The target is a bacterial HTH-type transcriptional regulator: MTYESALTALGDPTRRKIFEALWSAPSTVSDLAKGQSVSRPAVSQHLKVLEAANMVSVTPQGRSRLYAVRPEGLDGLRSYIDRFWGDVLGAYGAEVRRRTLKH

The starting design is an 88-residue minibinder: MSSEEVEEFIERMRKRVDELAEKRKKGEISREELEKEGLEILFEIRNSIDKVFELEKEGRAPPSFVSQIFELFEAFIELFVRIIKLLD

Co-folded model of the target and the binder:
């Protein structure tokens, strides 16, 4: 899983709320749709994105599918933020150096 | 940190950047001082994100901790862009 996959997966505010709901408790599509006031097809599409990013898992529960956050589901997000901070420091340093080089 | 505390923290950081922008416009702050203060603001936001992750690691994260991380990160990006523009 790339660090960019985690950011993309959690960039959508509705998808973030779905992920947080799953972090609190494993849930079905029906439960998430009710809780988030989002259509069942939309919830299903959000879950496909999260599953493709390896952030959630699914297991059978009777005729339904139960989604849950994987234990490592936030590792990609933490790593992305750490990497982005490094990029910020690099850009900040470059801006300072550009001023200095004009002299 | 509670949701209200995150919102209050972000508001304080925005006000600090607003003050830097006013001082820059008025010629009341040197470039060196702007560079230093800007970086301090960014470090403070980064440290707040670290605190949320640490609470999660300790099993003490609030239910909305992912949203808190994103609010802080969005503020970080917003204020980074503003500070870089002030340095330009």
């Amino acid at each position: 899983m790339t660090y960019e996959s985690a950011l993309t997966a959690l960039g959508d505010p509705t998808r973030r709320k779905i992920f947080e709901a799953l972090w609190s408790a494993p849930s079905t599509v029906s439960d998430l749709a009710k809780g988030q006031s989002v259509s069942r097809p939309a919830v299903s599409q959000h879950l496909k994105v999260l599953e493709a990013a390896n952030m959630v898992s699914v297991t059978p529960q009777g005729r339904s599918r139960l989604y849950a956050v994987r234990p490592e589901g936030l590792d990609g997000l933490r790593s992305y933020i750490d990497r982005f901070w490094g990029d910020v420091l690099g850009a900040y340093g470059a801006e300072v150096r550009r001023r200095t080089l004009k002299h | 940190m509670s949701s209200e505390e995150v919102e209050e923290f972000i508001e304080r950081m925005r006000k600090r950047v607003d003050e830097l922008a006013e001082k820059r416009k008025k010629g009341e702050i040197s470039r060196e001082e702007l560079e230093k203060e800007g970086l301090e603001i960014l470090f403070e936001i980064r440290n707040s994100i670290d605190k949320v992750f640490e609470l999660e690691k300790e099993g003490r994260a609030p239910p909305s901790f992912v949203s808190q991380i994103f609010e802080l990160f969005e503020a970080f990006i917003e204020l980074f862009v503003r500070i870089i523009k002030l340095l330009d």

The binder's second and third helices lie across a helical surface of the target. At one end are the target's Leu7, Leu10, Phe19 and Trp23, and from there a largely hydrophobic strip runs through Leu74, Leu77, Ile81, Phe84 and Trp85 to Tyr92. Charged target residues line the edges, among them Glu20, Arg78, Asp82, Glu95 and Arg99. All structures and outcomes here are computed rather than measured, with each effect judged by comparing predicted interfaces.

The first design has asparagine in place of the binder's Phe53, a second-helix residue that rests against the target's Arg78 and Ile81. It scores below the start, which remains the running best. Asn53 hydrogen-bonds to Arg78 but no longer reaches Ile81, suggesting that a polar contact is a poor exchange for the ring's hydrophobic surface.

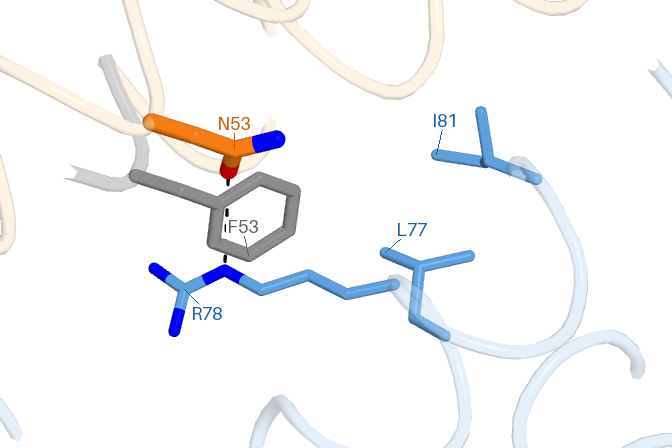
Asparagine (orange) in place of the binder's Phe53 (gray), with the target's Leu77, Arg78 and Ile81 in blue. These views use one predicted model apiece and draw its polar contacts as dashes; the text goes by what most predictions agree on, which may be fewer bonds.

Next, the binder takes valine in place of Leu39 and methionine in place of Ile69. Leu39 meets the target's Tyr92 through packing and a backbone hydrogen bond, while Ile69 only grazes the target's Leu77 and Ile81. The pair is predicted to be strongly deleterious. The binder cannot be placed reliably, so there are no new contacts to read. Valine is shorter and less suited to a helix than leucine, but either substitution could be responsible.

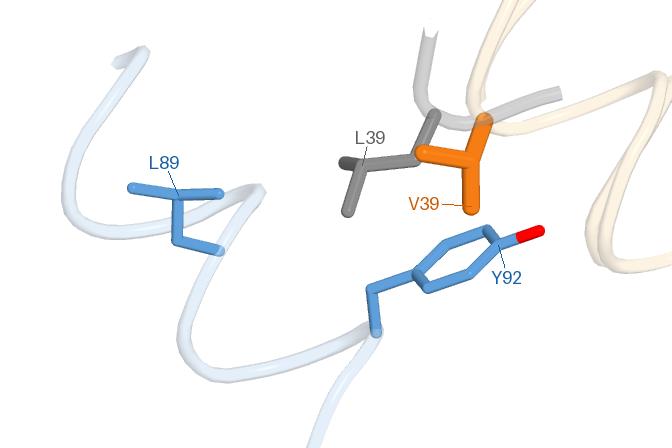
Valine in place of the binder's Leu39, beside the target's Leu89 and Tyr92.

Another design puts asparagine in place of Arg31 and lysine in place of Phe76. The binder's Arg31 forms a salt bridge with the target's Glu95 and lies against its Arg99; Phe76 sits among the target's Phe84, Trp85 and Val88. This design scores far below the running best and yields no dependable binding geometry. Burying a charge in that hydrophobic patch is a likely cause, though it is not tested alone.

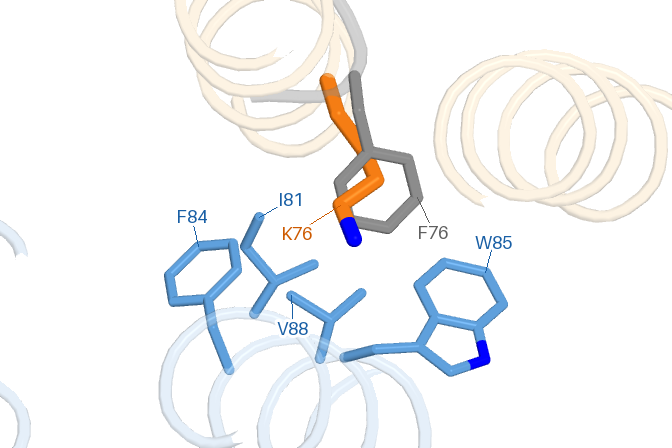
Lysine in place of the binder's Phe76, with the target's Ile81, Phe84, Trp85 and Val88.

Tyrosine in place of Phe43 adds a hydroxyl to a binder ring that touches the target's Trp85. The substitution is predicted to be neutral and is not kept. Tyr43 contacts the target's Leu89 instead, and the binder's Arg46 loses its salt bridge to the target's Asp82. One hydrophobic neighbor appears to stand in for another.

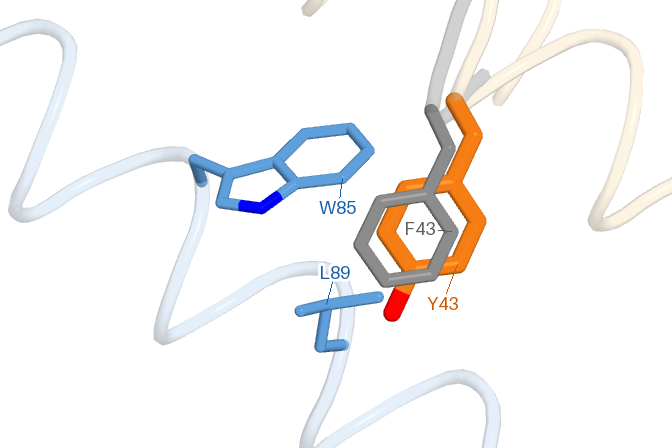
Tyrosine in place of the binder's Phe43, near the target's Trp85 and Leu89.

On the binder's third helix, histidine goes in place of Ser67, which hydrogen-bonds to the target's Glu20 through both backbone and side chain. The result is a poorer predicted binder. Only the backbone bond survives, perhaps because the bulky imidazole cannot take up the position of serine's small hydroxyl.

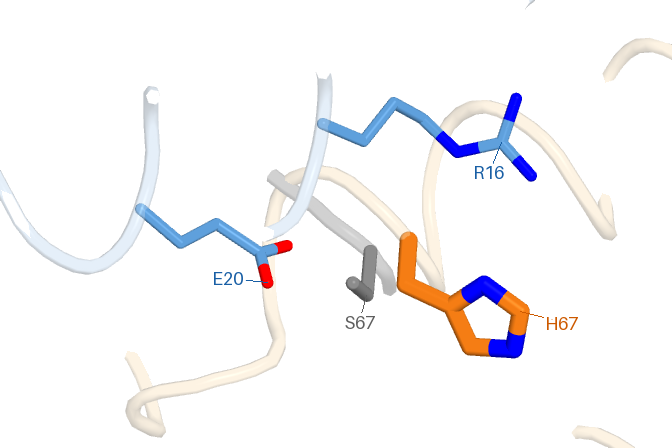
Histidine in place of the binder's Ser67, with the target's Arg16 and Glu20.

Alanine in place of Glu56 trims a second-helix side chain that leans on the target's Trp23. This design scores above the start and becomes the running best. Ala56 still touches Trp23, and a small, helix-favoring methyl group plausibly suits the indole better than a carboxylate does. Nearby, the binder's Phe53 reaches the target's Leu77, its Phe65 reaches the target's Glu20, and its Glu54 pairs with the target's Arg78. These gains apparently outweigh losing the salt bridge from binder Arg46 and the side-chain hydrogen bond from binder Ser67.

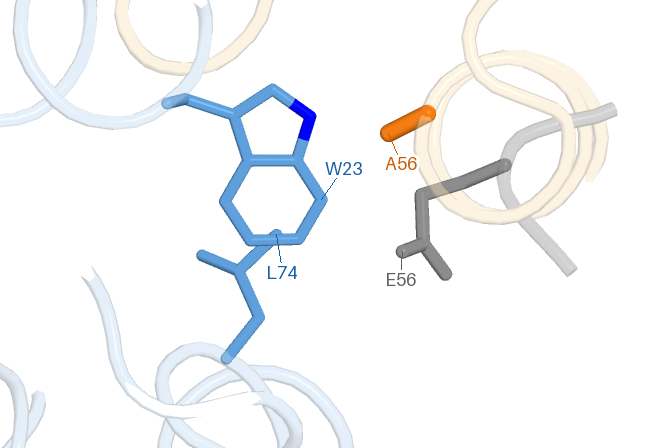
Alanine in place of the binder's Glu56, beside the target's Trp23 and Leu74.

With Ala56 carried forward, the next design has proline in place of Phe70, whose ring nestles among the target's Leu7, Leu10, Arg16 and Leu77. The substitution is predicted to be severely damaging, and no trustworthy complex emerges. Proline removes the ring and also lacks the backbone NH that a helix uses for hydrogen bonding, so packing and helix geometry may both suffer.

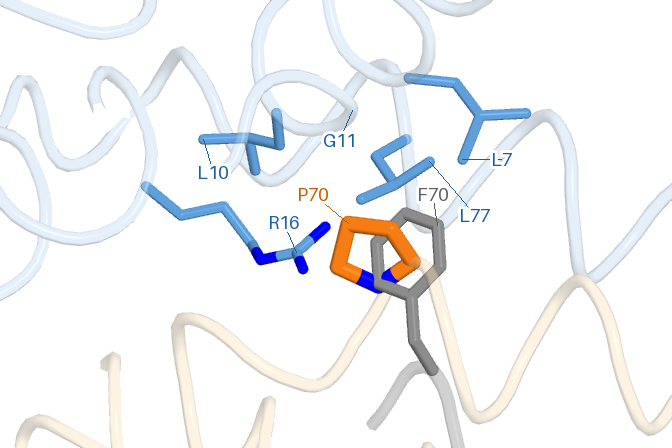
Proline in place of the binder's Phe70, with the target's Leu7, Leu10, Gly11, Arg16 and Leu77.

Aspartate in place of Glu54 comes together with proline in place of Val81. The binder's Glu54 forms a salt bridge with the target's Arg78, while its Val81, in the third helix, makes no consistent target contact. The pair is predicted to be beneficial, and both substitutions join the running best. Asp54 keeps the salt bridge and Pro81 stays out of the interface, so the contacts do not explain the gain, and neither substitution can be credited alone.

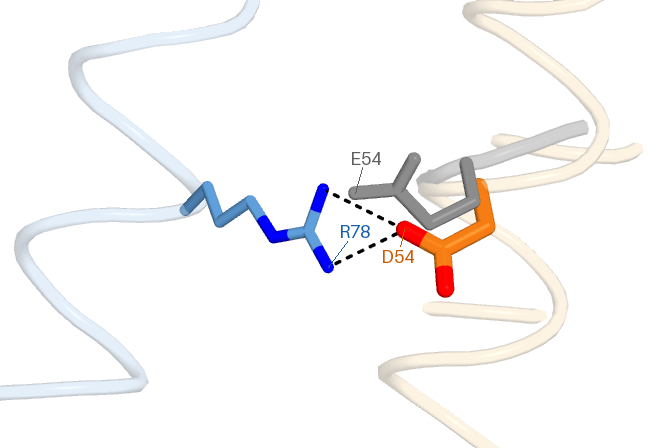
Aspartate in place of the binder's Glu54, with the target's Arg78.

The binder then receives arginine in place of Phe53 and methionine in place of Phe80. Phe53 by now contacts the target's Leu74, Leu77, Arg78 and Ile81, and Phe80 touches the target's Val88. This is a much poorer predicted binder, with no settled position on the target. A positive charge among hydrophobic residues and beside Arg78 is probably unfavorable, although the methionine may contribute.

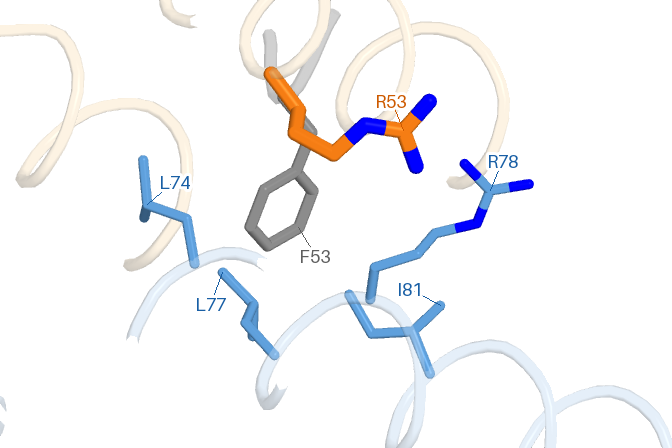
Arginine in place of the binder's Phe53, with the target's Leu74, Leu77, Arg78 and Ile81.

Along the second helix, tyrosine goes in place of Glu35 and isoleucine in place of Ala56. The binder's Glu35 touches the target's Val96 and makes a backbone hydrogen bond to its Tyr92; Ala56 rests on the target's Trp23. The design scores below the running best. Tyr35 keeps the same partners and Ile56 adds the target's Leu74, but binder Asp54 loses its salt bridge and binder Arg31 its packing against the target's Arg99. The added bulk may nudge the helix out of position.

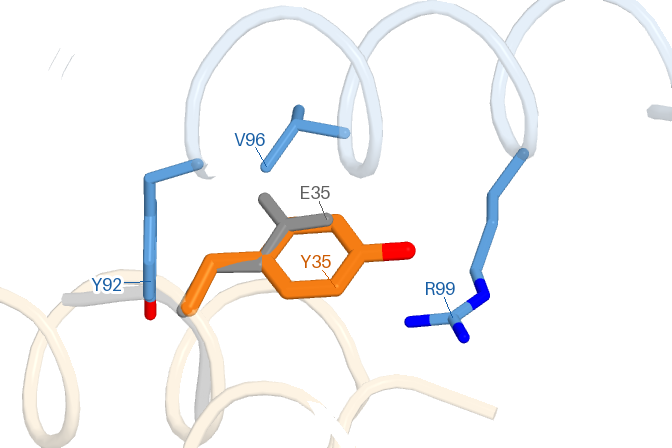
Tyrosine in place of the binder's Glu35, near the target's Tyr92, Val96 and Arg99.

Aspartate in place of Arg31 and leucine in place of Asp54 alter charges at opposite ends of that helix. The binder's Arg31 lies against the like-charged target Arg99, and Asp54 pairs with target Arg78. The combination is predicted to be tolerated, with no gain, and is not adopted. Asp31 forms a salt bridge with Arg99, while Leu54 has no lasting target contact. The two changes may cancel, or neither bridge may matter much.

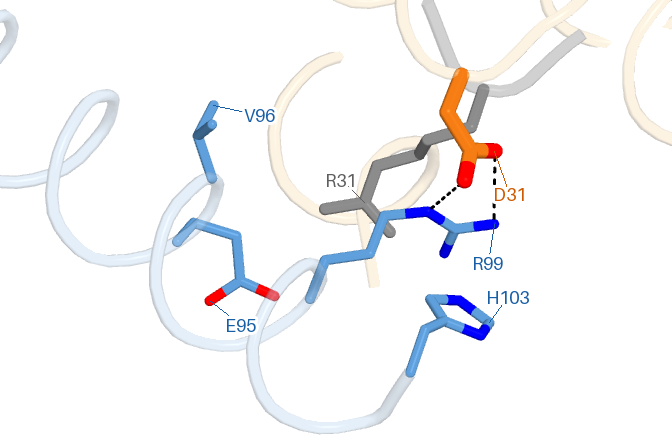
Aspartate in place of the binder's Arg31, with the target's Glu95, Val96, Arg99 and His103.

The following design has glycine in place of Leu34, which just brushes the target's Tyr92, and alanine in place of Phe53, the ring against the target's Leu74, Leu77, Arg78 and Ile81. It scores far below the running best. Ala53 retains only a glancing contact with Arg78; Gly34 still skims Tyr92, but binder Leu39 loses its backbone hydrogen bond to that residue. Loss of the ring is a likely cause, consistent with the other substitutions at position 53, though glycine may also loosen the helix.

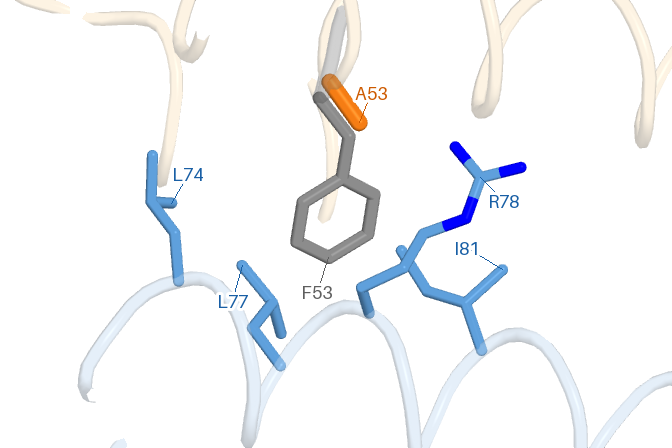
Alanine in place of the binder's Phe53, with the target's Leu74, Leu77, Arg78 and Ile81.

At the middle of the interface, the binder takes lysine in place of Arg46 and leucine in place of Phe76. Both old residues touch the target's Trp85, and Phe76 also meets the target's Phe84 and Val88. The pair is predicted to be advantageous and is carried forward in the running best. Lys46 stays against Trp85 and restores the salt bridge to the target's Asp82. Leu76 keeps Phe84 and Trp85 but gives up Val88, and binder Phe43 gains the target's Leu89. The charge pairing, a better fit of the smaller hydrophobic residue, or both could account for the gain.

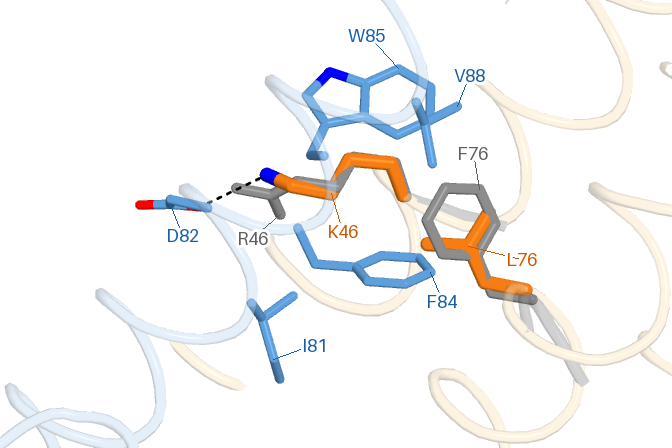
Leucine in place of the binder's Phe76 and lysine in place of its Arg46, with the target's Asp82, Phe84, Trp85 and Val88.

Proline in place of Arg31 is next combined with alanine in place of Asp88. The binder's Arg31 adjoins the target's Arg99, while its terminal Asp88 pairs with the target's Arg98 and sits near the like charge of Glu95. The design scores level with the running best, which stands. Pro31 touches Arg99, and Ala88 makes a backbone hydrogen bond to it. Relief of repulsion may offset the lost salt bridge.

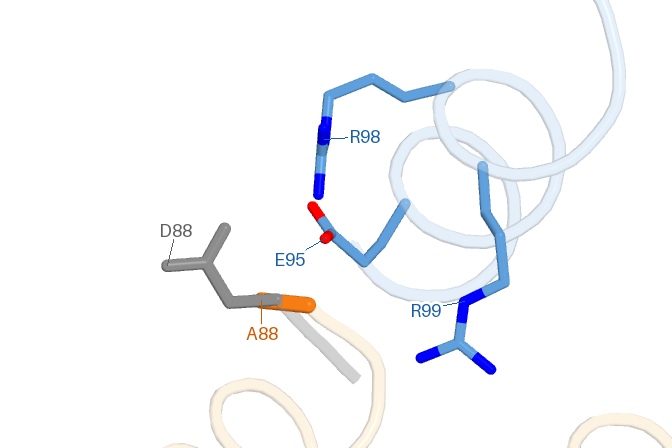
Alanine in place of the binder's Asp88, near the target's Glu95, Arg98 and Arg99.

Another pairing puts threonine in place of Gly38, which lightly contacts the target's Tyr92, and arginine in place of Phe43, which lies against the target's Trp85 and Leu89. Together they are predicted to be neutral, and neither is kept. Thr38 hydrogen-bonds to Tyr92, but that tyrosine loses its bond to the backbone of binder Leu39 and its contact with binder Ile84, so the new bond looks like an exchange. Arg43 holds on to Trp85 alone.

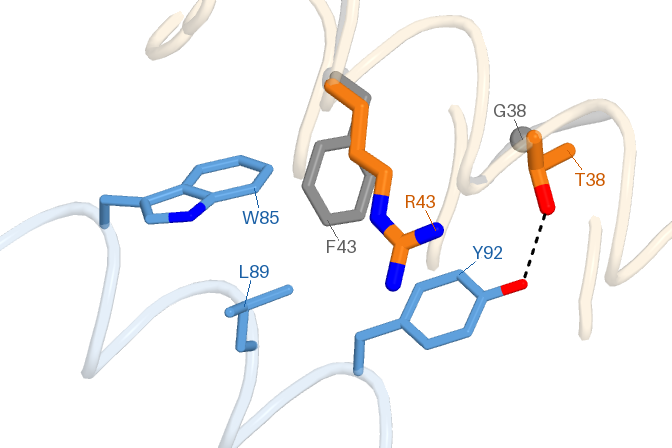
Arginine in place of the binder's Phe43 and threonine in place of its Gly38, with the target's Trp85, Leu89 and Tyr92.

Arginine in place of Phe43 then appears by itself, replacing the same ring beside the target's Trp85 and Leu89. It scores about the same as the running best and is left out. Again Trp85 is retained and Leu89 lost. Arginine's long chain and flat guanidinium can lie against an indole, which may explain why this position accepts a charge.

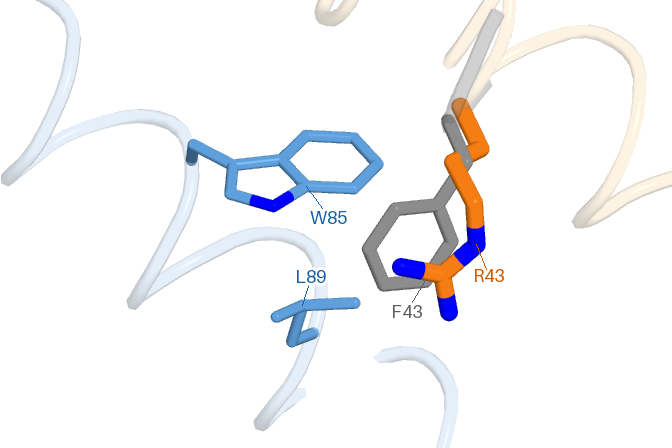
Arginine in place of the binder's Phe43, beside the target's Trp85 and Leu89.

On the third helix, arginine goes in place of Val66 and glutamine in place of Phe73. The binder's Val66 is tucked among the target's Leu10, Arg16, Phe19 and Glu20, and Phe73 among the target's Tyr80, Ile81 and Phe84. The design is a far poorer predicted binder. Arg66 lies against the target's Trp23 instead, Gln73 keeps only Ile81, and the backbone hydrogen bonds to Glu20 disappear. Both substitutions bring polar groups into largely hydrophobic surroundings, which probably shifts the binder, but their shares cannot be separated.

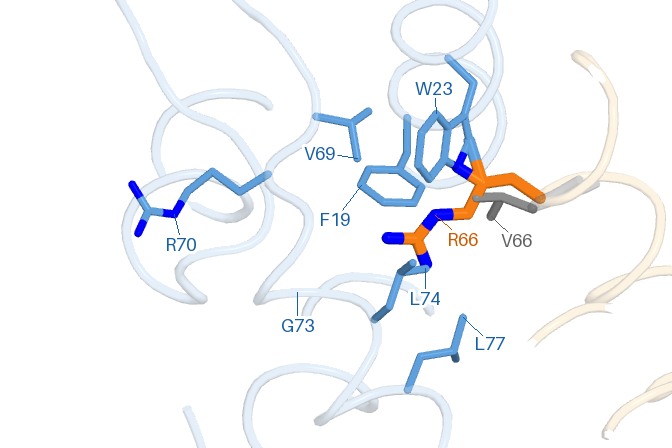
Arginine in place of the binder's Val66, with the earlier binder overlaid on the new model, near the target's Phe19, Trp23, Leu74 and Leu77.

Threonine in place of Gly38 returns, now with leucine in place of Ile84. Both binder positions contact the target's Tyr92, the glycine only faintly. The pair is predicted to be tolerated, leaving the running best unchanged. Thr38 again hydrogen-bonds to Tyr92 as binder Leu39 lets its bond go, and Leu84 moves to the target's Ala91 and Glu95. Contacts seem to be rearranged without net benefit.

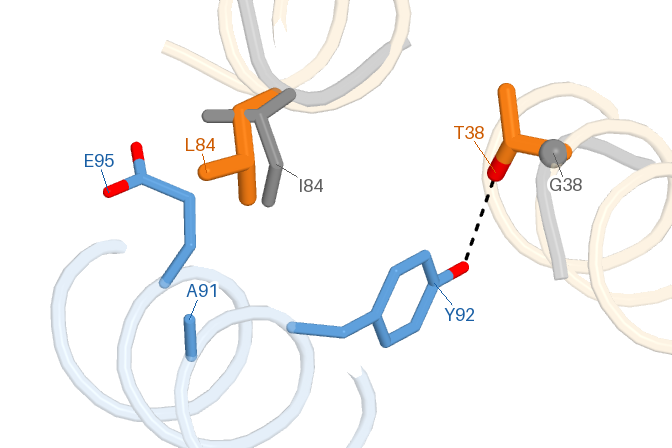
Leucine in place of the binder's Ile84 and threonine in place of its Gly38, with the target's Ala91, Tyr92 and Glu95.

Proline in place of Arg31, which lies against the target's Arg99, is also paired with threonine in place of Gly38, at the fringe of the target's Tyr92. This combination is predicted to be neutral and is not retained. Pro31 hardly reaches Arg99, and Thr38 makes the same exchange of hydrogen bonds. The binder's Leu42 and Phe80 gain the target's Val88 and Ala91, respectively, while its Ile84 loses Tyr92, so gains and losses may roughly balance.

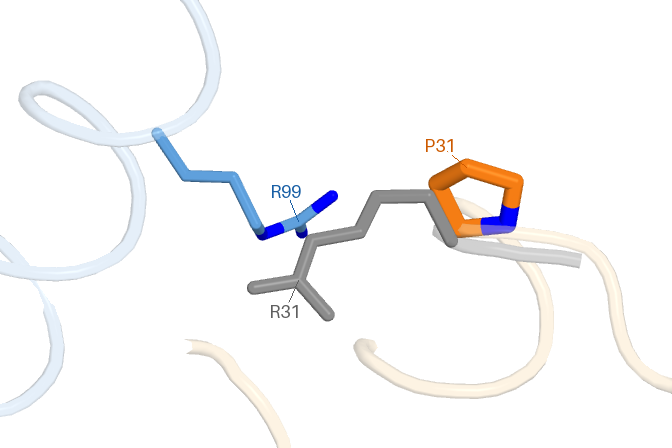
Proline in place of the binder's Arg31, with the target's Arg99.

The best design overall carries Lys46, Asp54, Ala56, Leu76 and Pro81. It scores far above the start, and its interface is predicted with confidence.

Its sequence is: MSSEEVEEFIERMRKRVDELAEKRKKGEISREELEKEGLEILFEIKNSIDKVFDLAKEGRAPPSFVSQIFELFEALIELFPRIIKLLD

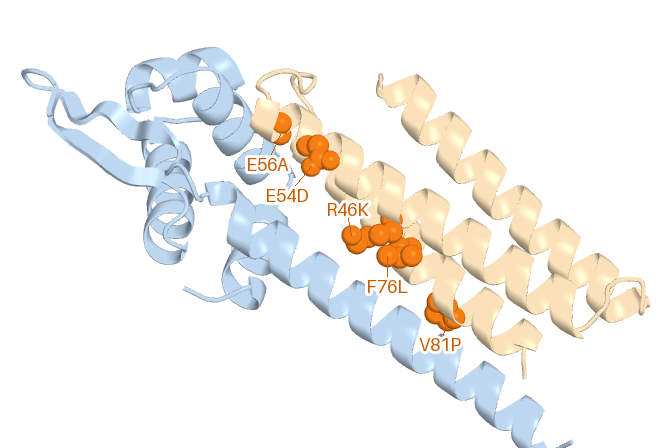
The final complex, with the target in pale blue, the binder in pale orange and the side chains that differ from the start as orange spheres.

Against this target, the predictions favor a continuous hydrophobic face on the binder. Phe53 has the clearest support: it covers the target's Leu74, Leu77, Arg78 and Ile81, and every design that replaces it scores lower. The binder's Val66, Phe70 and Phe73 extend that face, and its Leu39 meets the target's Tyr92, although the evidence for these comes from paired substitutions or from proline. Binder position 76 appears to need a hydrophobic side chain against the target's Phe84 and Trp85, and leucine is enough.

Around that face, the predictions favor alanine at binder position 56, beside the target's Trp23, and serine over histidine at 67, beside the target's Glu20. Lysine at 46 and aspartate at 54 complement the target's Asp82 and Arg78, though each arrives with a second substitution. Binder positions 31, 38, 43, 84 and 88 accept changes with little predicted effect, even when a new hydrogen bond or salt bridge forms. The substitutions to avoid are those that put charged, polar or very small side chains at the central hydrophobic positions, or proline at a contact such as position 70, even though proline is accommodated at 31 and 81.